Engineer: The target is bacterial 4-carboxymuconolactone decarboxylase, with this sequence: MPQDRYATGLARLREIDGEAGERVVASLADIAPDFARYLIEFPFGDIYSRPGLDLRSREIAVVAALTALGNAAPQLKVHIRGALNVGVSRDEIVETIMQMAVYAGFPAALNGLFAAREVFGEDAVAAS

The starting binder is: SFVEKVVKVIKELSKKDAREFVNEAIEMVKEKLKNFKSTRRKLVKKFKKIMKMIDSGKISEKELAKLIAKLTQYRAAYLALAKLVKKFEKKLAQ

Backbone model:
């Protein structure tokens, strides 16, 4: 049976961020429903589902890339949560972000660290 | 802190209940970290050391705190451990 890129992408995204795929579809349904499909199929159905790099390593790379870009804090927090969900430790997330001070400067790295602190704080509240 | 809370709960439990806690924690680690074999194996081994300490009556707070702190590094294990702690806190309140 040919593999359904959309179903694969939803399953992969569920591993990373639970119901995020459903939220993206709902949030874009009235303005850009095809874009929601593209966001599920290509990143997660195709790229993330390639065998050459595991989800853990892919999420580390995304956290690094978004920290360095510095203009996508909501998406950075999504992927910090995603990294945690696929088994990246808090220490590894912090190390990844600190490394970006070398390549993107201290302001970007500091903003990334503050984003991670917010995500970690969410889990502490849930655990209390 | 959460780490201090968990250490306190384990120390206050009866030997029977502390053993039960550690057994349930071992099963939680096996399930929640099933895809991270090296980390899973190390954490299970450390919990088995804690079990021996409970059996001897001499629990190292320092070693227990280090183990719990390590678990909090992994979201799935951390949240599952928090639920387990709440279960055993209710036993202490009875």
């Amino acid at each position: 049976m040919p593999q359904d890129r959309y179903a694969t992408g939803l399953a992969r995204l569920r591993e990373i961020d639970g119901e995020a795929g459903e939220r993206v579809v709902a949030s874009l349904a009235d303005i850009a429903p095809d874009f929601a499909r593209y966001l599920i199929e290509f990143p997660f159905g195709d790229i993330y589902s390639r065998p050459g790099l595991d989800l853990r390593s892919r999420e580390i790379a995304v956290v690094a890339a978004l920290t360095a870009l510095g203009n996508a804090a909501p998406q950075l927090k999504v992927h910090i949560r995603g990294a945690l969900n696929v088994g990246v430790s808090r220490d590894e997330i912090v190390e990844t972000i600190m490394q970006m001070a070398v390549y993107a400067g201290f302001p970007a790295a500091l903003n990334g660290l503050f984003a991670a602190r917010e995500v970690f704080g969410e889990d502490a509240v849930a655990a209390s | 802190s959460f780490v201090e809370k968990v250490v306190k709960v384990i120390k206050e439990l009866s030997k029977k209940d502390a053993r039960e806690f550690v057994n349930e924690a071992i099963e939680m680690v096996k399930e929640k970290l099933k895809n991270f074999k090296s980390t899973r194996r190390k954490l299970v081994k450390k919990f088995k050391k804690i079990m021996k300490m409970i059996d001897s009556g001499k629990i190292s707070e320092k070693e227990l705190a280090k183990l719990i702190a390590k678990l909090t590094q992994y979201r799935a294990a951390y949240l599952a451990l928090a639920k387990l702690v709440k279960k055993f806190e209710k036993k202490l309140a009875q």

Analyst: All structures and binding outcomes here are computational predictions, not measurements.

Engineer: The first round is A82W, in the binder's helix 5, where alanine rests against target A127. What happens?

Analyst: It is predicted to diminish binding. The variant has no reliable bound position, perhaps because tryptophan is too bulky for so close an approach.

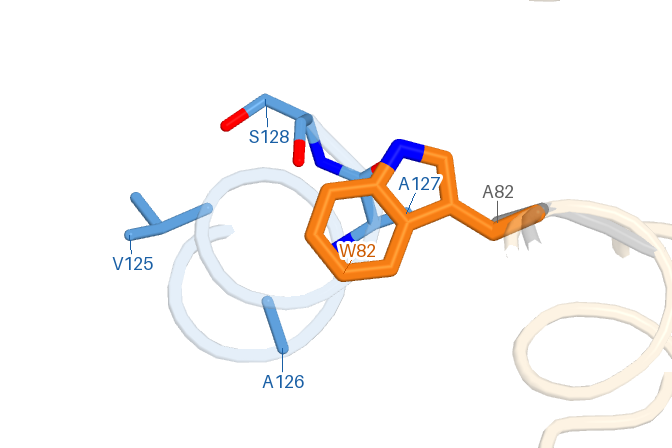
A82W is overlaid on the earlier pose, with the old side chain gray, the new one orange and target V125, A126, A127 and S128 blue. The close-ups each come from a single predicted structure, whose polar contacts are dashed; the text follows the consensus of the predictions, so the two can differ.

Engineer: What about T72E, in helix 4? The threonine just grazes target R90.

Analyst: That variant is predicted to bind worse than the start. Glutamate could in principle pair with arginine, but no dependable complex emerges, so the cause is unclear.

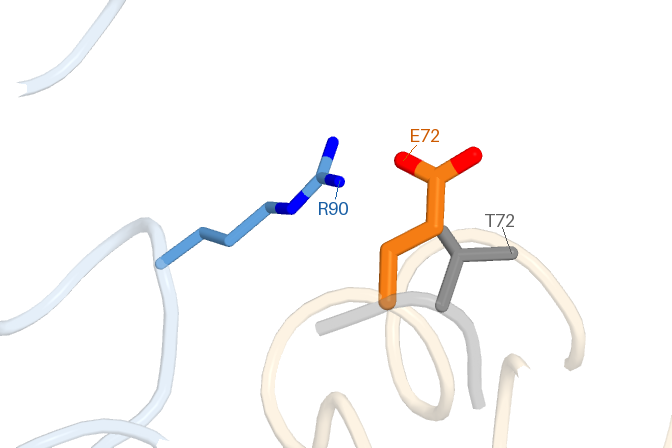
T72E is overlaid on the earlier pose beside target R90.

Engineer: And A82E, replacing the alanine against target A127?

Analyst: Predicted binding diminishes, and the starting design stays. Again the binder's placement is uncertain. Together with tryptophan, this suggests the spot suits a small side chain.

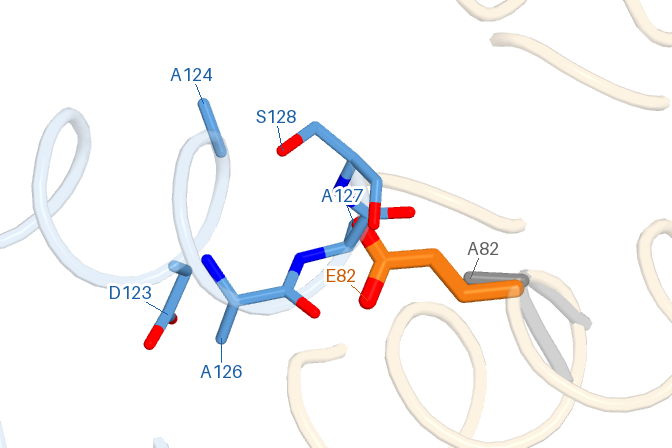
A82E is overlaid on the earlier pose near target D123, A124, A126, A127 and S128.

Engineer: Binder Q73, in helix 4, hydrogen-bonds to the backbone of target R90 and D91, and also bonds with and lies against D91's side chain. How does Q73T fare?

Analyst: It is predicted to boost binding and is carried forward. Threonine keeps only the backbone-to-backbone bond with R90 and the packing against D91. Elsewhere, binder N35 bonds to target E15, binder T39 bonds to target G87's backbone, and binder F36 trades target G87 for L55. The benefit may come from this resettling more than from threonine itself.

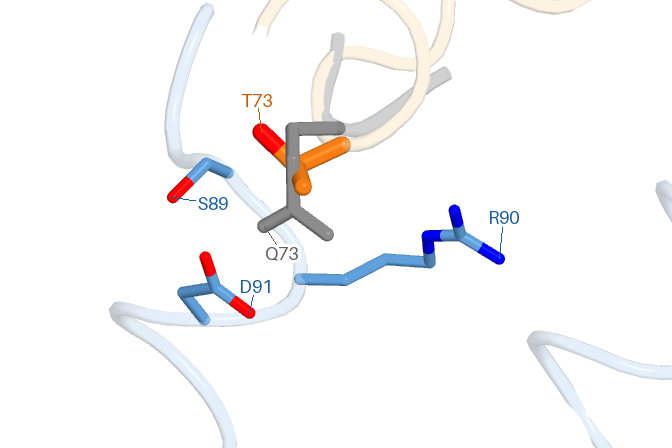
Q73T is shown with target S89, R90 and D91.

Engineer: That loop residue, F36, now leans on target L55 and V86. What does F36Q do?

Analyst: The variant is predicted to bind better, becoming the best design so far. Glutamine retains only the V86 contact, which doesn't explain the gain. A polar residue may simply suit this loop.

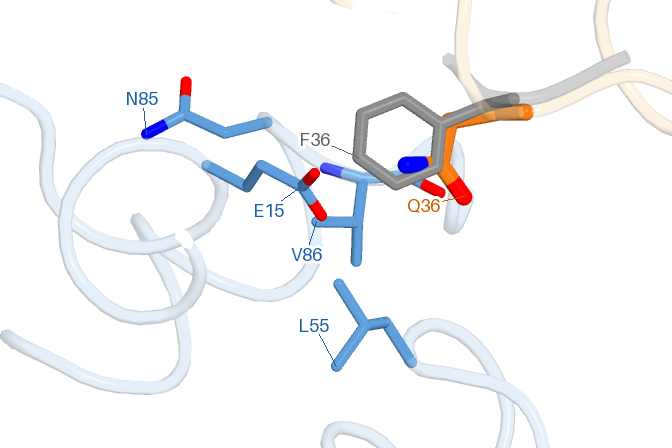
F36Q is shown with target E15, L55, N85 and V86.

Engineer: Next come L33Q and R75N together. L33, in helix 2, brushes target N85 and G87. R75, in helix 5, lies against target L84 and D123, hydrogen-bonds to N85 and forms a salt bridge with D123.

Analyst: The pair is predicted to diminish binding and is dropped. Binder Q33 gains bonds to the backbone of N85 and G87, but binder N75 keeps only the L84 contact. Short, neutral asparagine cannot replace the salt bridge, a plausible cause, though neither mutation is tested alone.

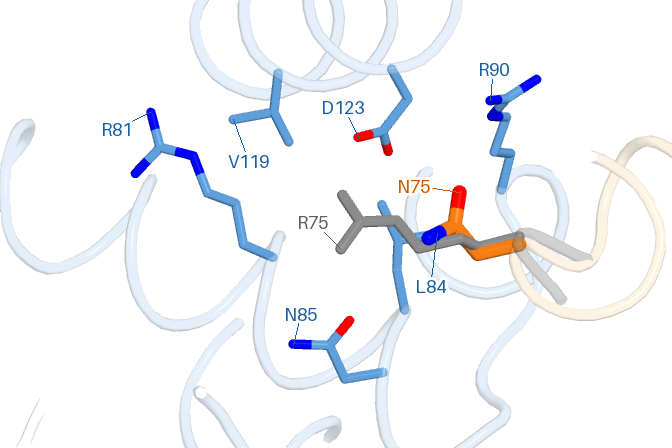
R75N is shown with target R81, L84, N85, R90, V119 and D123.

Engineer: What about T73N? The threonine has its backbone bond to target R90 and sits against D91.

Analyst: A boost in binding is predicted, so it is kept. Asparagine preserves both contacts, packs against target S89, and adds hydrogen bonds to D91 and to the backbone of R90 and D91. Its amide seems well matched to this polar patch, although binder T72 loses a backbone bond to R90.

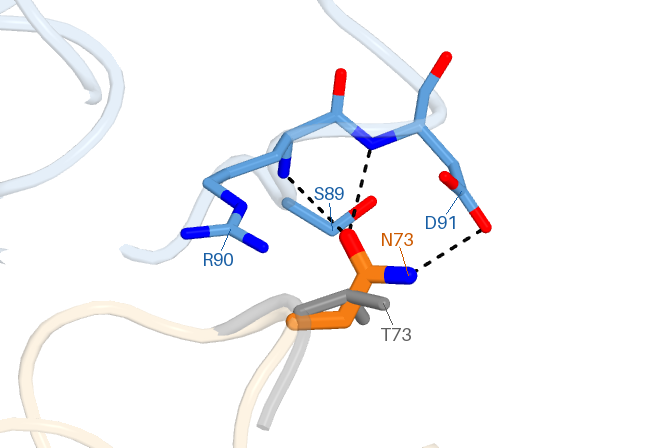
T73N appears beside target S89, R90 and D91.

Engineer: How about K32R with Q36R? K32, in helix 2, makes no lasting target contact, while Q36 touches target V86.

Analyst: This variant is predicted to bind far worse than the best design so far. Binder R32 stays unengaged, while R36 forms a salt bridge with target E15 and meets target L55 and V86. However, binder N35 loses E15, and binder T39 loses its bond to target G87. Arginine may displace useful neighboring contacts, but the mutations' effects can't be separated.

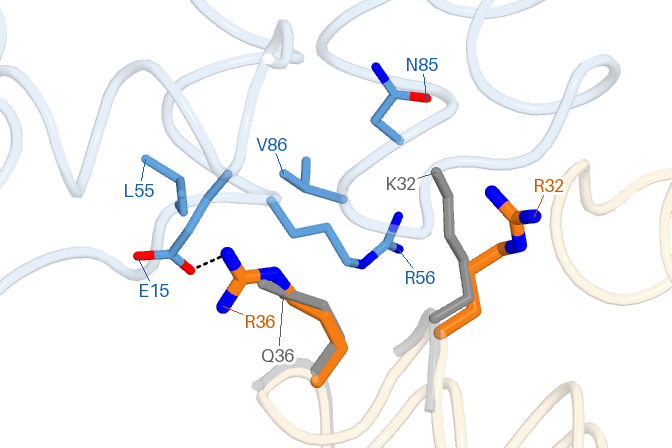
Q36R and K32R are shown with target E15, L55, R56, N85 and V86.

Engineer: N73Q restores the original glutamine, where asparagine now engages target S89, R90 and D91. Does it matter?

Analyst: Predicted binding is about unchanged, so N73 stays. Glutamine bonds to the backbone of R90 and D91 and lies against D91. Either amide serves here, which suggests that threonine's earlier advantage depends on the surrounding design.

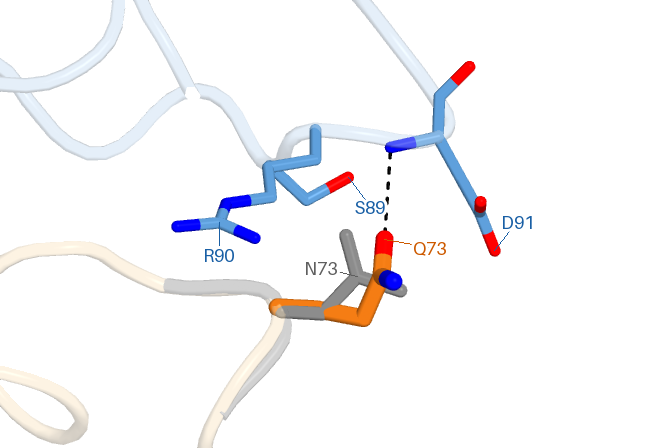
N73Q appears with target S89, R90 and D91.

Engineer: This round pairs K5R with K86R. K5, in helix 1, has no stable target contact, and K86, in helix 5, skims target A126 and S128.

Analyst: Together they are predicted to boost binding, and both are carried forward. Binder R86 hydrogen-bonds to the backbone of target A126, A127 and S128, while binder R5 lightly touches the latter two. Packing is lost between binder N35 and target E15, and between binder Y74 and target G87. Arginine's broad array of donors probably suits the target's terminal carbonyls, though neither mutation can take sole credit.

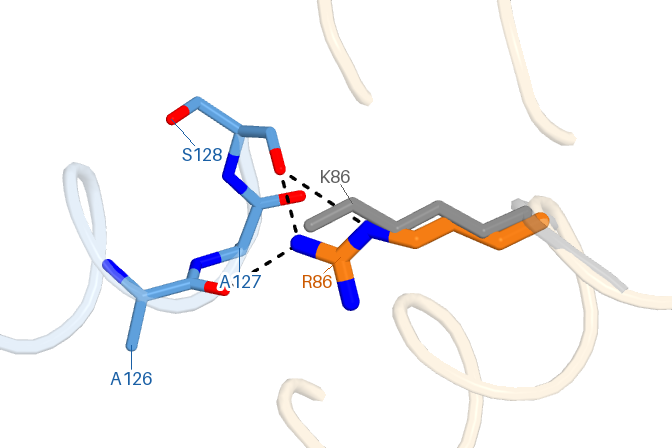
K86R is shown with target A126, A127 and S128.

Engineer: And Y74T? That loop tyrosine rests on target S89.

Analyst: It is predicted to diminish binding sharply and is discarded. Threonine meets target G87 instead, and binder T39 loses its bond there, although binder N35 regains packing with target E15. The large ring may help seat this loop.

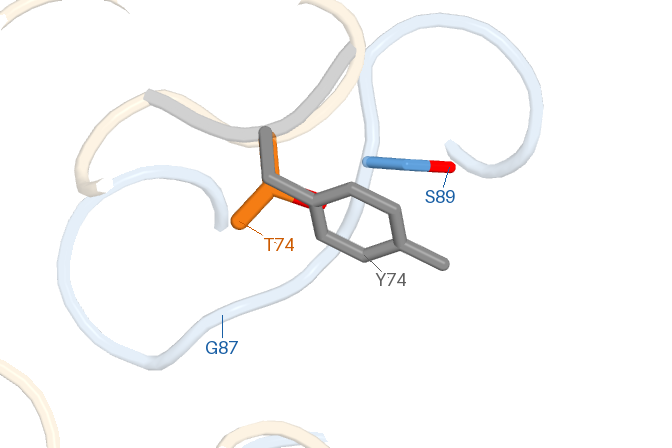
Y74T appears beside target G87 and S89.

Engineer: Binder T39, in helix 3, touches target G87 and bonds to its backbone. What does T39V do?

Analyst: Predicted binding holds roughly level, and threonine is retained. Similarly shaped valine keeps the packing without the hydroxyl, so that hydrogen bond appears dispensable.

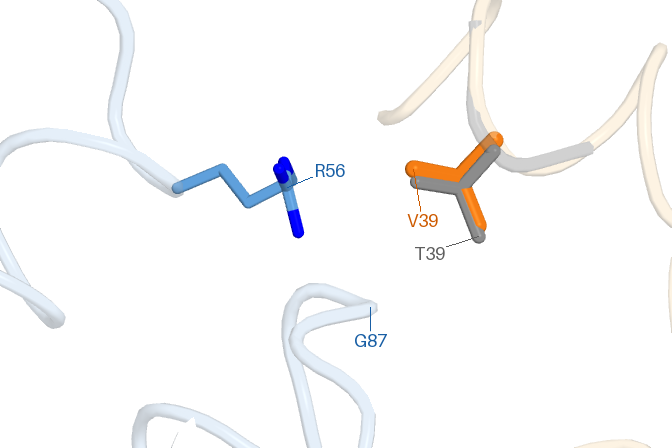
T39V is shown with target R56 and G87.

Engineer: What about R5T, where the arginine only brushes target A127 and S128?

Analyst: The variant is predicted to bind worse, so R5 stays. Threonine makes no persistent contact, and binder R86 loses its bonds to target A126 and S128, though binder Y74 regains target G87. R5 may help indirectly by keeping the target's tail placed for R86.

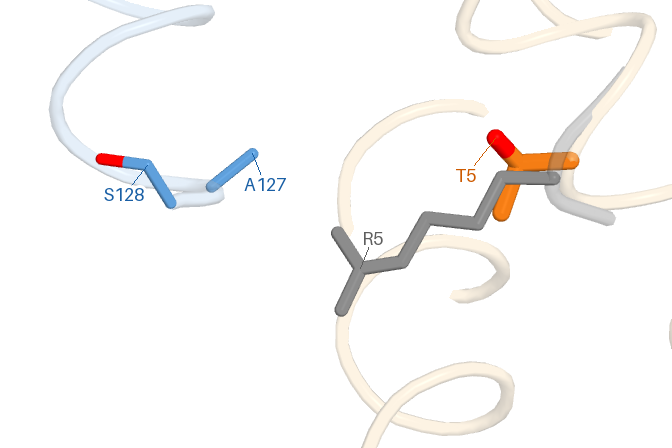
R5T appears with target A127 and S128.

Engineer: In the best design so far, T72 again shows a backbone hydrogen bond to target R90. How does T72V fare?

Analyst: Diminished binding is predicted, and it is set aside. Valine only grazes R90. Since glutamate also fares worse, threonine's combination of small size and a hydroxyl may help position the backbone.

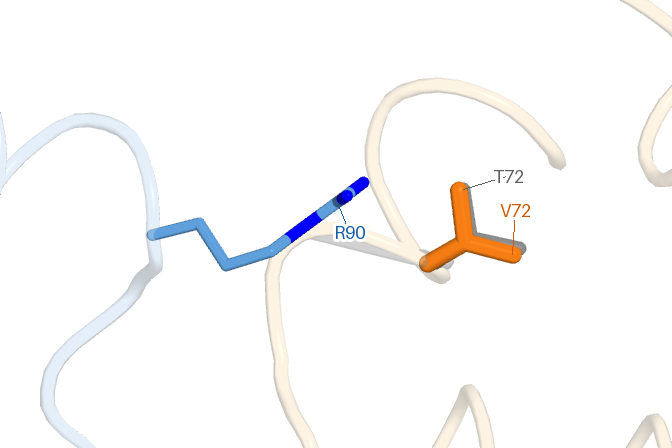
T72V is shown beside target R90.

Engineer: And L79M, in helix 5? The leucine makes glancing contact with target D123 and A126.

Analyst: It is predicted to boost binding and is kept. Methionine settles against D123, while binder R75 gives up its packing there but keeps the salt bridge. A flexible, unbranched chain probably reaches this surface more easily.

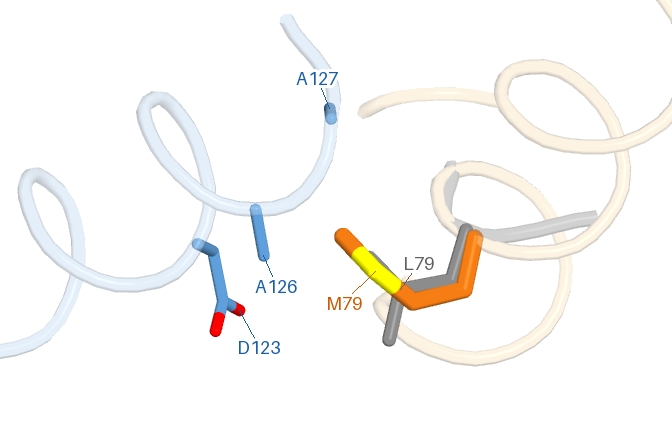
L79M appears with target D123, A126 and A127.

Engineer: What does L33K do, replacing the leucine that skims target N85 and G87?

Analyst: That variant is predicted to bind far worse, so leucine stays. Lysine finds no steady partner, and its neighbors rearrange: binder K34 meets target E15, binder N35 bonds to target G87's backbone, and binder Q36 leaves target V86 to bond with D54. Leucine's hydrophobicity may hold this region in shape, which would also fit the round containing L33Q.

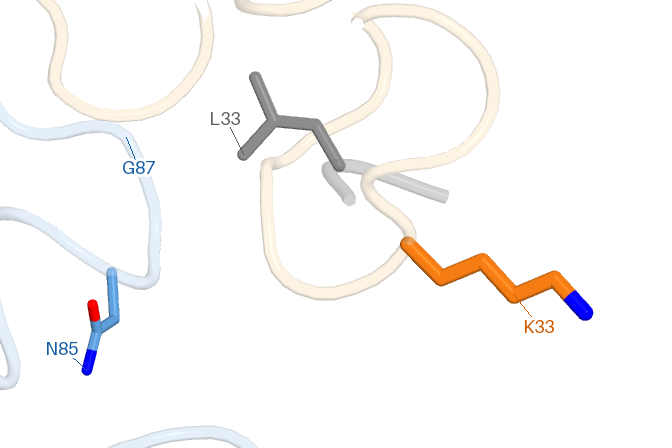
L33K is shown with target N85 and G87.

Engineer: Which design is best overall?

Analyst: The one carrying K5R, F36Q, Q73N, L79M and K86R. It is predicted to bind far better than the start, with a confidently modelled interface: SFVERVVKVIKELSKKDAREFVNEAIEMVKEKLKNQKSTRRKLVKKFKKIMKMIDSGKISEKELAKLIAKLTNYRAAYMALAKLVRKFEKKLAQ

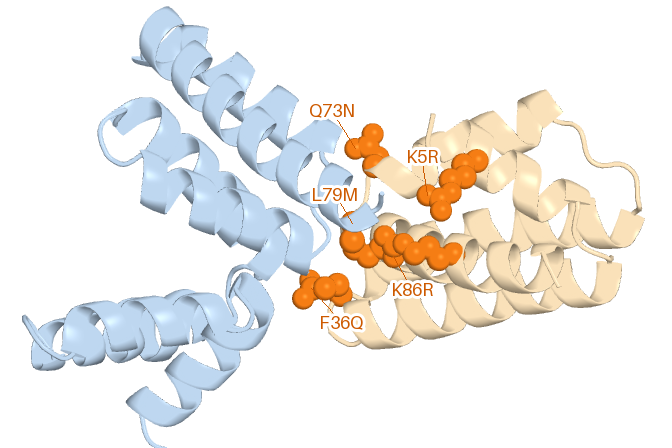
The whole final complex shows the target in pale blue, the binder in pale orange and the side chains that differ from the start as orange spheres.

Engineer: So what does this target want from a binder?

Analyst: The predictions favor polar groups that meet its exposed backbone. That means binder T72 and an amide at 73 beside target R90 and D91, and arginine at binder 86 along target A126 to S128, apparently supported by arginine at binder 5.

They also favor tyrosine at binder 74 against target S89, and arginine at binder 75 spanning target R81, L84, N85 and D123. Further along that helix, binder Y78, flexible M79 and small A82 cover target D123, A124 and A127. On the other flank, glutamine suits binder 36 beside target V86, and either threonine or valine fits binder 39 against target G87.

On the binder, they disfavor bulk or negative charge at 82, glutamate or valine at 72, threonine at 5 or 74, and lysine at 33, as well as the pairs L33Q with R75N and K32R with Q36R. A new salt bridge or hydrogen bond need not improve predicted binding when existing contacts are lost along with it.